Interviewer: The target is an acyl carrier protein from Pseudonocardiaceae: MTSNDVLERISAIVAEVGVLPVGEVAPEKFFADDLDIDSLGMVEISATVEDSLGVSIPDEELAELATVGALVDYVSARAVTAAAG

The starting design is a 94-residue minibinder: SLSPEELRRELREYFRAARQALRIAEDALERKRRGDPRAEEELIEALERIAELRGRIYRARNELAEMGENTSFYDRAYEEVVERHARFLEELNQ

Predicted structure:
Amino acid sequence: MTSNDVLERISAIVAEVGVLPVGEVAPEKFFADDLDIDSLGMVEISATVEDSLGVSIPDEELAELATVGALVDYVSARAVTAAAG
Amino acid sequence: SLSPEELRRELREYFRAARQALRIAEDALERKRRGDPRAEEELIEALERIAELRGRIYRARNELAEMGENTSFYDRAYEEVVERHARFLEELNQ
Repeated sequence: MTSNDVLERISAIVAEVGVLPVGEVAPEKFFADDLDIDSLGMVEISATVEDSLGVSIPDEELAELATVGALVDYVSARAVTAAAG
Repeated sequence: SLSPEELRRELREYFRAARQALRIAEDALERKRRGDPRAEEELIEALERIAELRGRIYRARNELAEMGENTSFYDRAYEEVVERHARFLEELNQ
């Protein structure tokens, strides 16, 4: 799974959770400040990422992933590793 | 008897269910405003489910706290569920 594939999948998840046009979701966007996604929404994003992409995100890491790009980077690093193993 | 990891997984599942129930409540409230005859019952059912989930979240969070685990992330999410639930209850009564 490529990083671009992860970006597309994460963008769809974030758009669905935030009830946003997918075009509003971009790597530079902040979940809270730009997309108005609160802590409850972040829990759902994390659960959906685990269900869809098989990547578990510890609570402490999730709290530090402030932008869409940070989430994409986190998942990309682990999705590539899971596919290789 | 559950481990911290199992409690965290339960919490994530409860919060996901609570968010889904809040979404159902929002959709039902909108349909009630448009005159859908089934919307009020659906709104009530969603709010009752949220109330049950609040109890489960609170209990699981307390178990984590008793084990010395950090619950700050869940406490913030819980506050959001409580606030949204209360607002829907107000809308139902008026």

Where do they meet?

Designer: Binder helices 1 and 3 cover the target's hydrophobic Leu40 and Val43, which are bordered by its acidic Asp38, Glu44, Asp51 and Asp59. All structures and outcomes here are computed predictions, unverified by measurement.

Interviewer: On binder helix 1, Arg19 touches target Val17, Leu40 and Gly41 and salt-bridges Glu44. Does arginine 19 to histidine improve predicted affinity?

Designer: Yes, it improves, giving our working design. Histidine keeps target Leu40 and hydrogen-bonds to Glu44. A compact ring may suit this partly hydrophobic spot better than a long, charged chain.

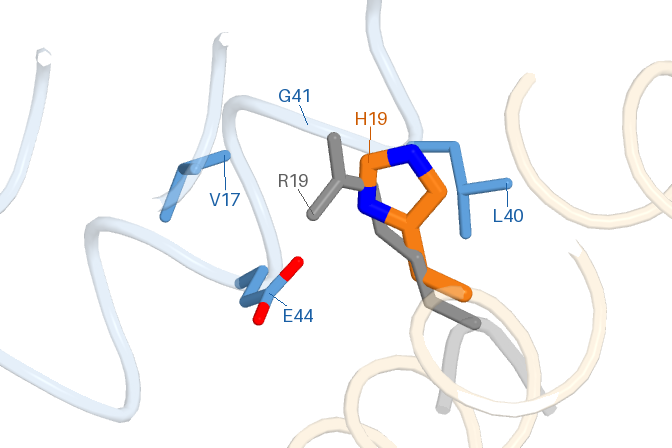
Arginine 19 to histidine near target Val17, Leu40 and Glu44, with the old side chain gray, the new orange and target residues blue. Each close-up shows one of several predicted models, with close polar atoms joined by dashes; the text follows the consensus of the predictions, so the two can differ.

Interviewer: Binder Arg23 pairs with target Glu44, binder Arg84 grazes target Leu40, and binder Glu66 makes no lasting contact. Verdict on arginine 23 to glutamine, glutamate 66 to alanine and arginine 84 to histidine?

Designer: Predicted to be detrimental, with no reliable placement on the target. Losing the salt bridge may matter, but the replacements aren't separated.

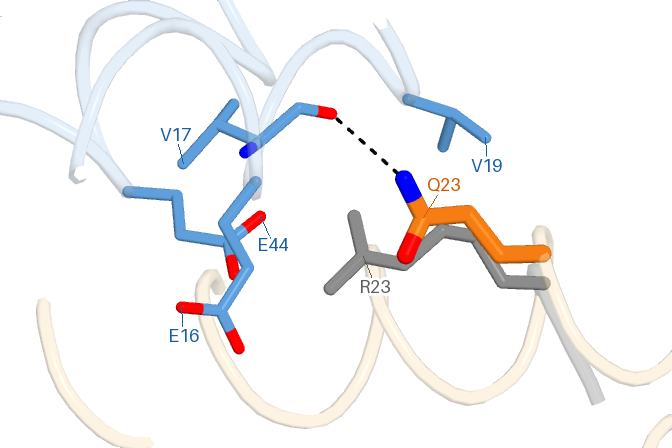
Arginine 23 to glutamine near target Val19 and Glu44.

Interviewer: Binder Arg8 pairs with target Asp59, and binder His19 meets target Leu40 and Glu44. Do arginine 8 to threonine and histidine 19 to glutamine make it stickier?

Designer: No, less sticky in the prediction, and its position is uncertain. Either replacement could be responsible.

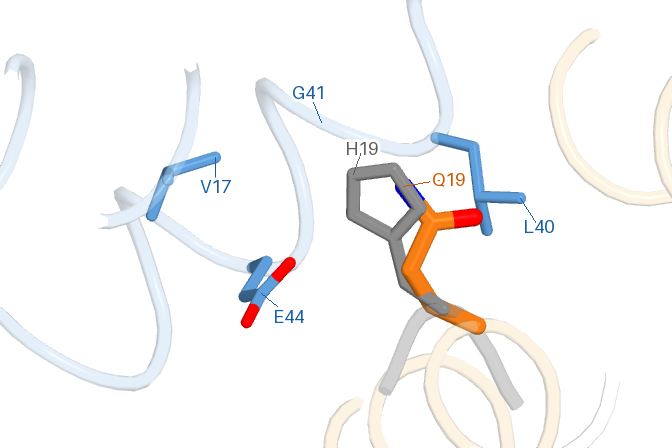
Histidine 19 to glutamine near target Leu40 and Glu44.

Interviewer: On helix 1, Phe15 rests against target Leu40 and Val43. Could you tell me whether phenylalanine 15 to leucine improves affinity?

Designer: Yes, predicted affinity improves, and we keep it. Leucine holds the same partners, while binder Arg23, Arg76 and Ala77 gain packing against target Val19, Ser39 and Leu40, respectively. The smaller side chain may let the helices settle closer.

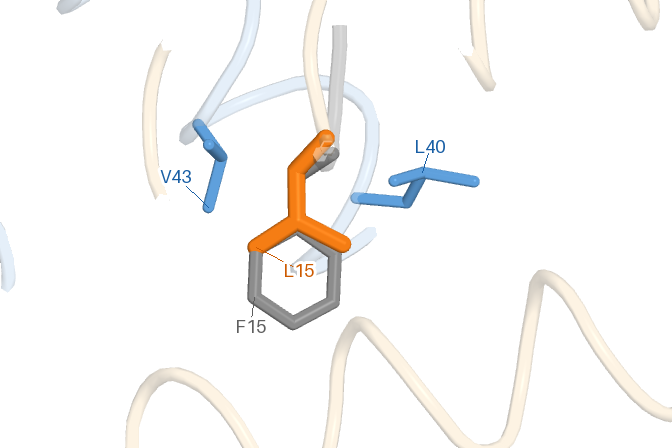
Phenylalanine 15 to leucine near target Leu40 and Val43.

Interviewer: Binder Arg16 lies against target Glu44 and Ala47 and salt-bridges Asp51. Verdict on arginine 16 to histidine?

Designer: Strongly detrimental, as modelled. Histidine hydrogen-bonds to target Glu44, but seems too short to reach Asp51. The binder shifts: its Arg12 trades target Asp59 for Asp51, and its Arg23 loses the bridge to target Glu44.

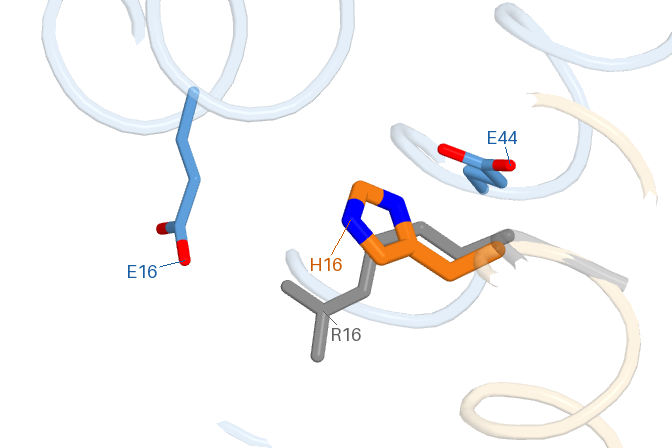
Arginine 16 to histidine near target Glu16 and Glu44, with the old binder laid onto the new pose.

Interviewer: Binder Arg12 touches target Val43 and pairs with Asp59. Does arginine 12 to isoleucine make it stickier?

Designer: No, it's predicted to be less sticky. Isoleucine only brushes target Val43 and Ala47, and binder Arg23 and Arg76 lose packing. Nothing in this design appears to offset the missing salt bridge.

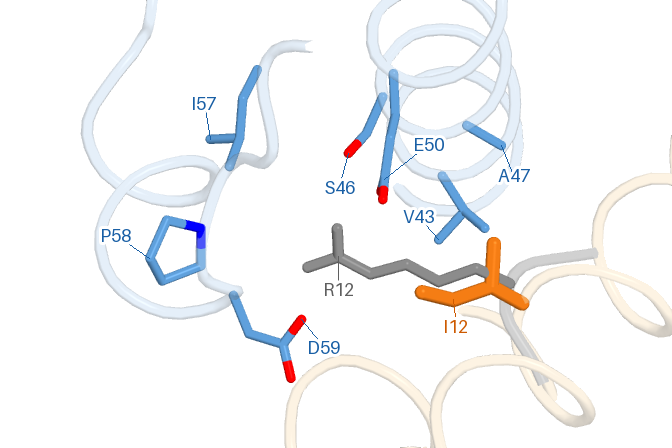
Arginine 12 to isoleucine near target Val43, Ala47 and Asp59.

Interviewer: In the working design, Arg8 only just reaches target Asp59. Does arginine 8 to lysine improve affinity?

Designer: No, computed affinity drops. Lysine keeps the charge and the faint contact, so the local chemistry explains little, though binder Arg23 and Arg76 again lose packing.

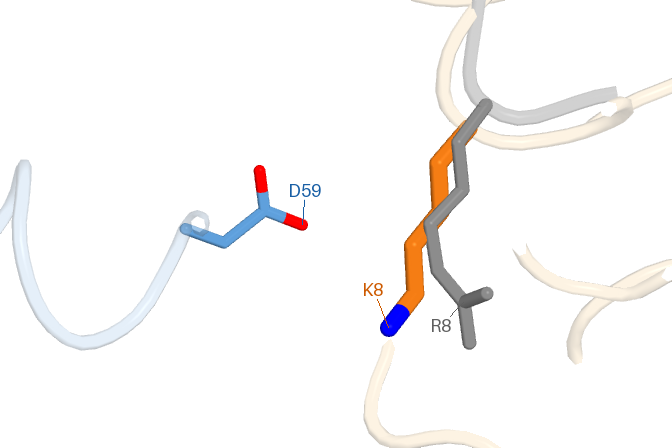
Arginine 8 to lysine near target Asp59.

Interviewer: Binder Arg23 leans on target Val19 and salt-bridges Glu44. Verdict on arginine 23 to valine?

Designer: Strongly detrimental in the prediction. Valine makes no lasting contact, and although binder Arg16 picks up a bridge to target Glu44, packing is lost elsewhere. Position 23 probably needs reach and positive charge.

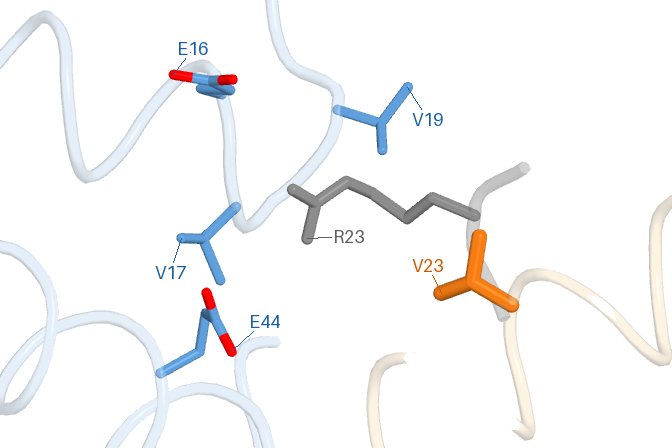
Arginine 23 to valine near target Val19 and Glu44.

Interviewer: On binder helix 3, Ala77 sits against target Leu40. Does alanine 77 to glutamate make it stickier?

Designer: No, far less sticky as modelled, with no dependable binding arrangement. A larger, charged side chain probably fits poorly against that hydrophobic surface.

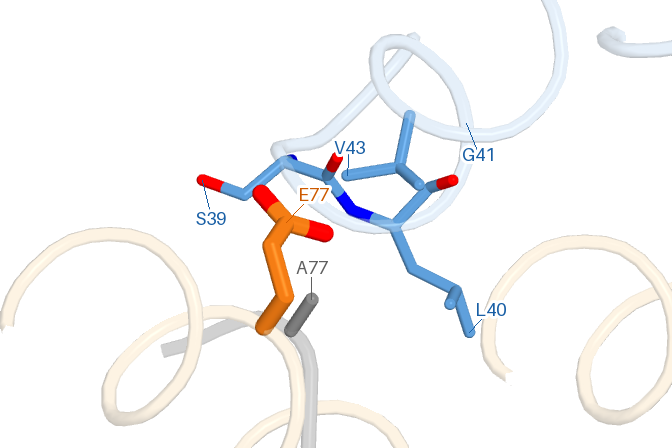
Alanine 77 to glutamate near target Ser39 and Leu40, with the variant laid onto the earlier pose.

Interviewer: Binder Arg12 and Arg23 bridge to target Asp59 and Glu44, while binder Glu80 touches target Asp38, Ser39 and Leu40. Do arginine 12 to tyrosine, arginine 23 to phenylalanine and glutamate 80 to arginine improve affinity?

Designer: No, predicted affinity drops sharply. The tyrosine meets target Val43 and Leu62, the phenylalanine skims target Val19, and the new arginine pairs with target Asp38. The lost bridges may outweigh those gains, though no replacement can be singled out.

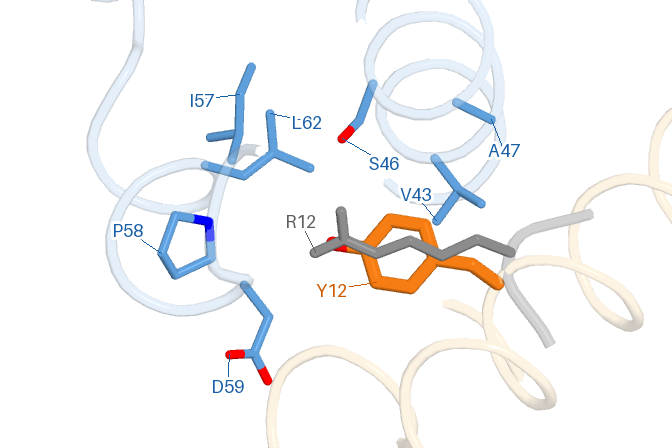
Arginine 12 to tyrosine near target Val43, Asp59 and Leu62.

Interviewer: Arg76, on binder helix 3, touches target Ser39. Verdict on arginine 76 to glutamine?

Designer: Beneficial in the prediction, so it joins the working design. Glutamine still touches target Ser39, while binder Glu80 loses its packing against target Asp38 and its hydrogen bond to the Leu40 backbone. These contacts don't clearly explain the gain.

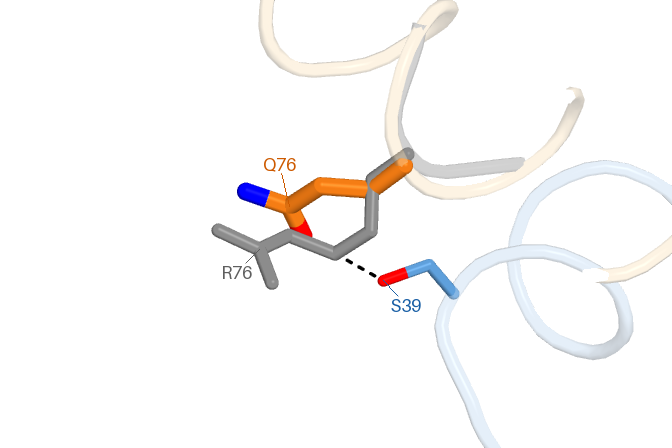
Arginine 76 to glutamine near target Ser39.

Interviewer: Binder Tyr74 touches and hydrogen-bonds to target Asp59, whereas Ile44 and Met67, on binder helix 2, make no lasting contact. Do isoleucine 44 to tryptophan, methionine 67 to arginine and tyrosine 74 to leucine make it stickier?

Designer: Yes, it's predicted to be stickier, and all three carry forward. Leucine touches target Asp59 without the hydrogen bond, and binder Phe73 and Ala77 gain contacts with target Ser39. The helix 2 replacements stay off the interface, but credit belongs to the set.

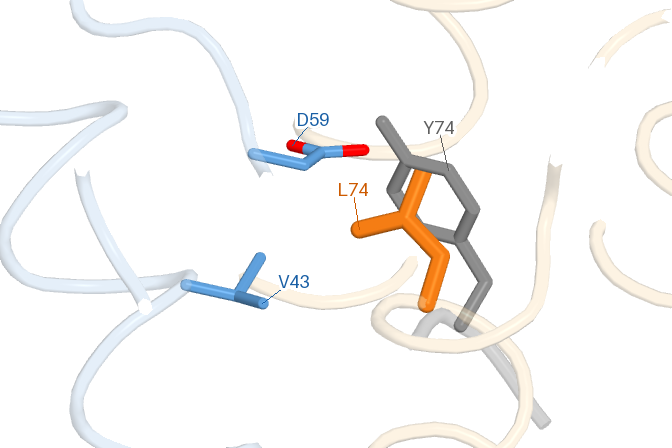
Tyrosine 74 to leucine near target Val43 and Asp59.

Interviewer: Binder His19 touches target Leu40 and hydrogen-bonds to Glu44. Does histidine 19 to phenylalanine improve affinity?

Designer: No, computed affinity is about steady, so histidine stays. Phenylalanine covers target Val17, Leu40, Gly41 and Glu44, and that broader packing may balance the lost hydrogen bond.

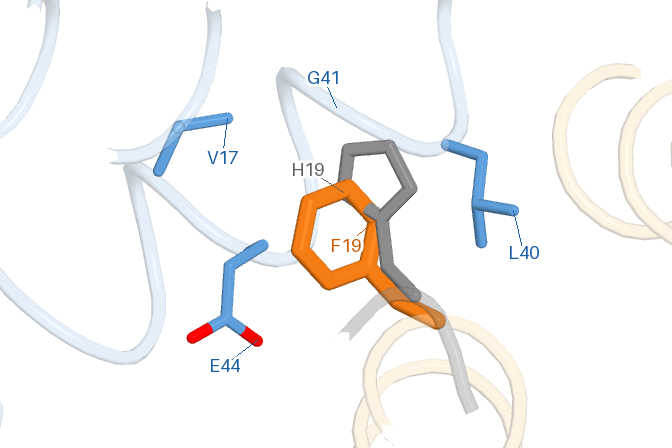
Histidine 19 to phenylalanine near target Val17, Leu40 and Glu44.

Interviewer: Binder Arg12 still meets target Val43 and Asp59, and Val81 on helix 3 touches target Leu40. Verdict on arginine 12 to isoleucine with valine 81 to alanine?

Designer: Beneficial, as modelled, and both are kept. Isoleucine again grazes target Val43 and Ala47, alanine retains target Leu40, and binder His19 gains packing against target Val17, Gly41 and Glu44. Since isoleucine alone hurt earlier, alanine may be allowing a closer fit, though the working design has also changed in between.

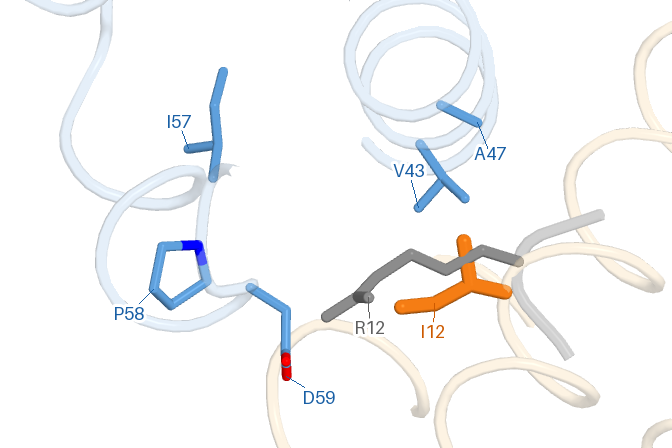
Arginine 12 to isoleucine near target Val43, Ala47 and Asp59.

Interviewer: Tyr58, on binder helix 2, has no regular target partner. Does tyrosine 58 to alanine make it stickier?

Designer: No, about equally sticky in the prediction, so tyrosine stays. Alanine is also off the interface, which probably explains the indifference, although binder His19 and Arg23 lose some packing.

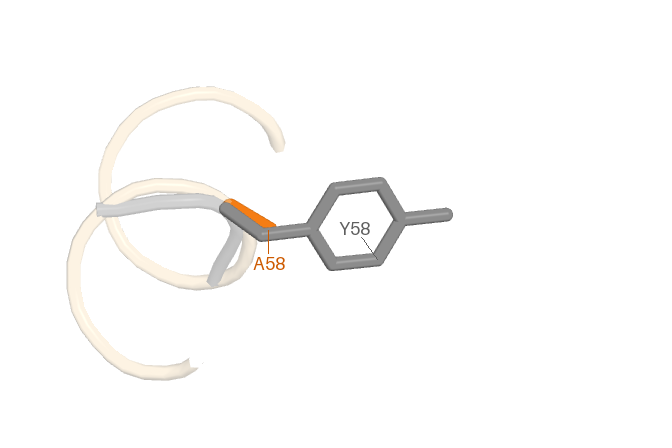
Tyrosine 58 to alanine, with no target residue close enough to draw.

Interviewer: Arg84, on binder helix 3, now salt-bridges target Asp38. Does arginine 84 to histidine improve affinity?

Designer: No, predicted affinity is roughly steady, and arginine stays. Histidine hydrogen-bonds to the same aspartate, which may be an adequate substitute.

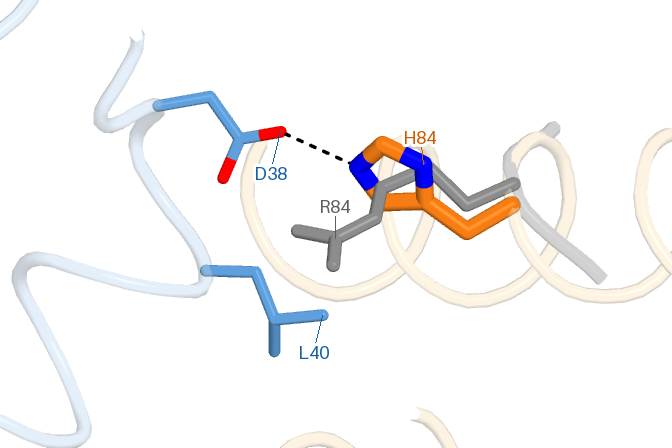
Arginine 84 to histidine near target Asp38 and Leu40.

Interviewer: Binder Ile12 brushes target Val43 and Ala47, binder Gln20 hydrogen-bonds to target Glu44, and binder Phe73 nestles among target Ser39, Met42, Asp59, Leu62 and Ala63. Do isoleucine 12 to glutamine, glutamine 20 to asparagine and phenylalanine 73 to tryptophan make it stickier?

Designer: No, far less sticky in the prediction, with no trustworthy placement. Tryptophan may crowd its niche, or asparagine may fall short of its partner, but the three effects can't be separated.

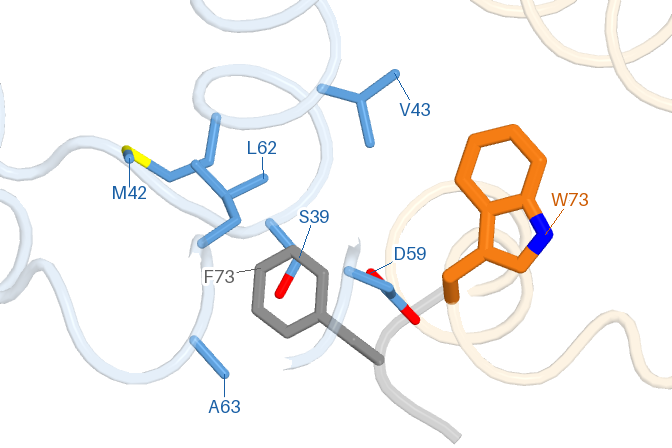
Phenylalanine 73 to tryptophan near target Ser39, Met42, Leu62 and Ala63.

Interviewer: Which design comes out best overall?

Designer: The working design with Ile12, Leu15, His19, Trp44, Arg67, Leu74, Gln76 and Ala81. It is predicted to be far better than the start, with a confidently modelled interface.

Its sequence is: SLSPEELRRELIEYLRAAHQALRIAEDALERKRRGDPRAEEELWEALERIAELRGRIYRARNELAERGENTSFLDQAYEEAVERHARFLEELNQ

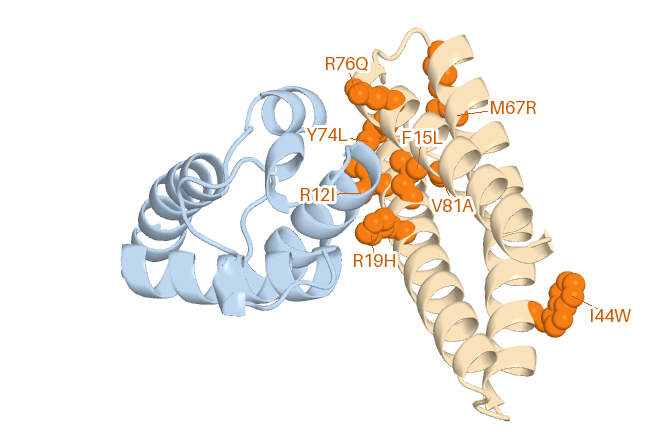
The final complex, with the target pale blue, the binder pale orange and side chains that differ from the start as orange spheres.

Interviewer: What does this target want from a binder?

Designer: The predictions favor compact side chains around target Leu40 and Val43: leucine at binder position 15, a histidine or phenylalanine ring at 19, and alanine at 77. Alanine at 81 is favored together with isoleucine at 12. Binder Phe73 extends the packing to target Met42 and Leu62, while Ala77 and a neutral Gln76 meet target Ser39.

Around that patch, they favor long, positive side chains reaching the acids, especially binder Arg16 to target Asp51 and binder Arg23 to target Glu44, which binder Gln20 also hydrogen-bonds. Arginine is preferred over lysine at 8, while 84 accepts arginine or histidine. They disfavor shorter, largely uncharged residues at 16 or 23, and glutamate at 77 against the hydrophobic patch.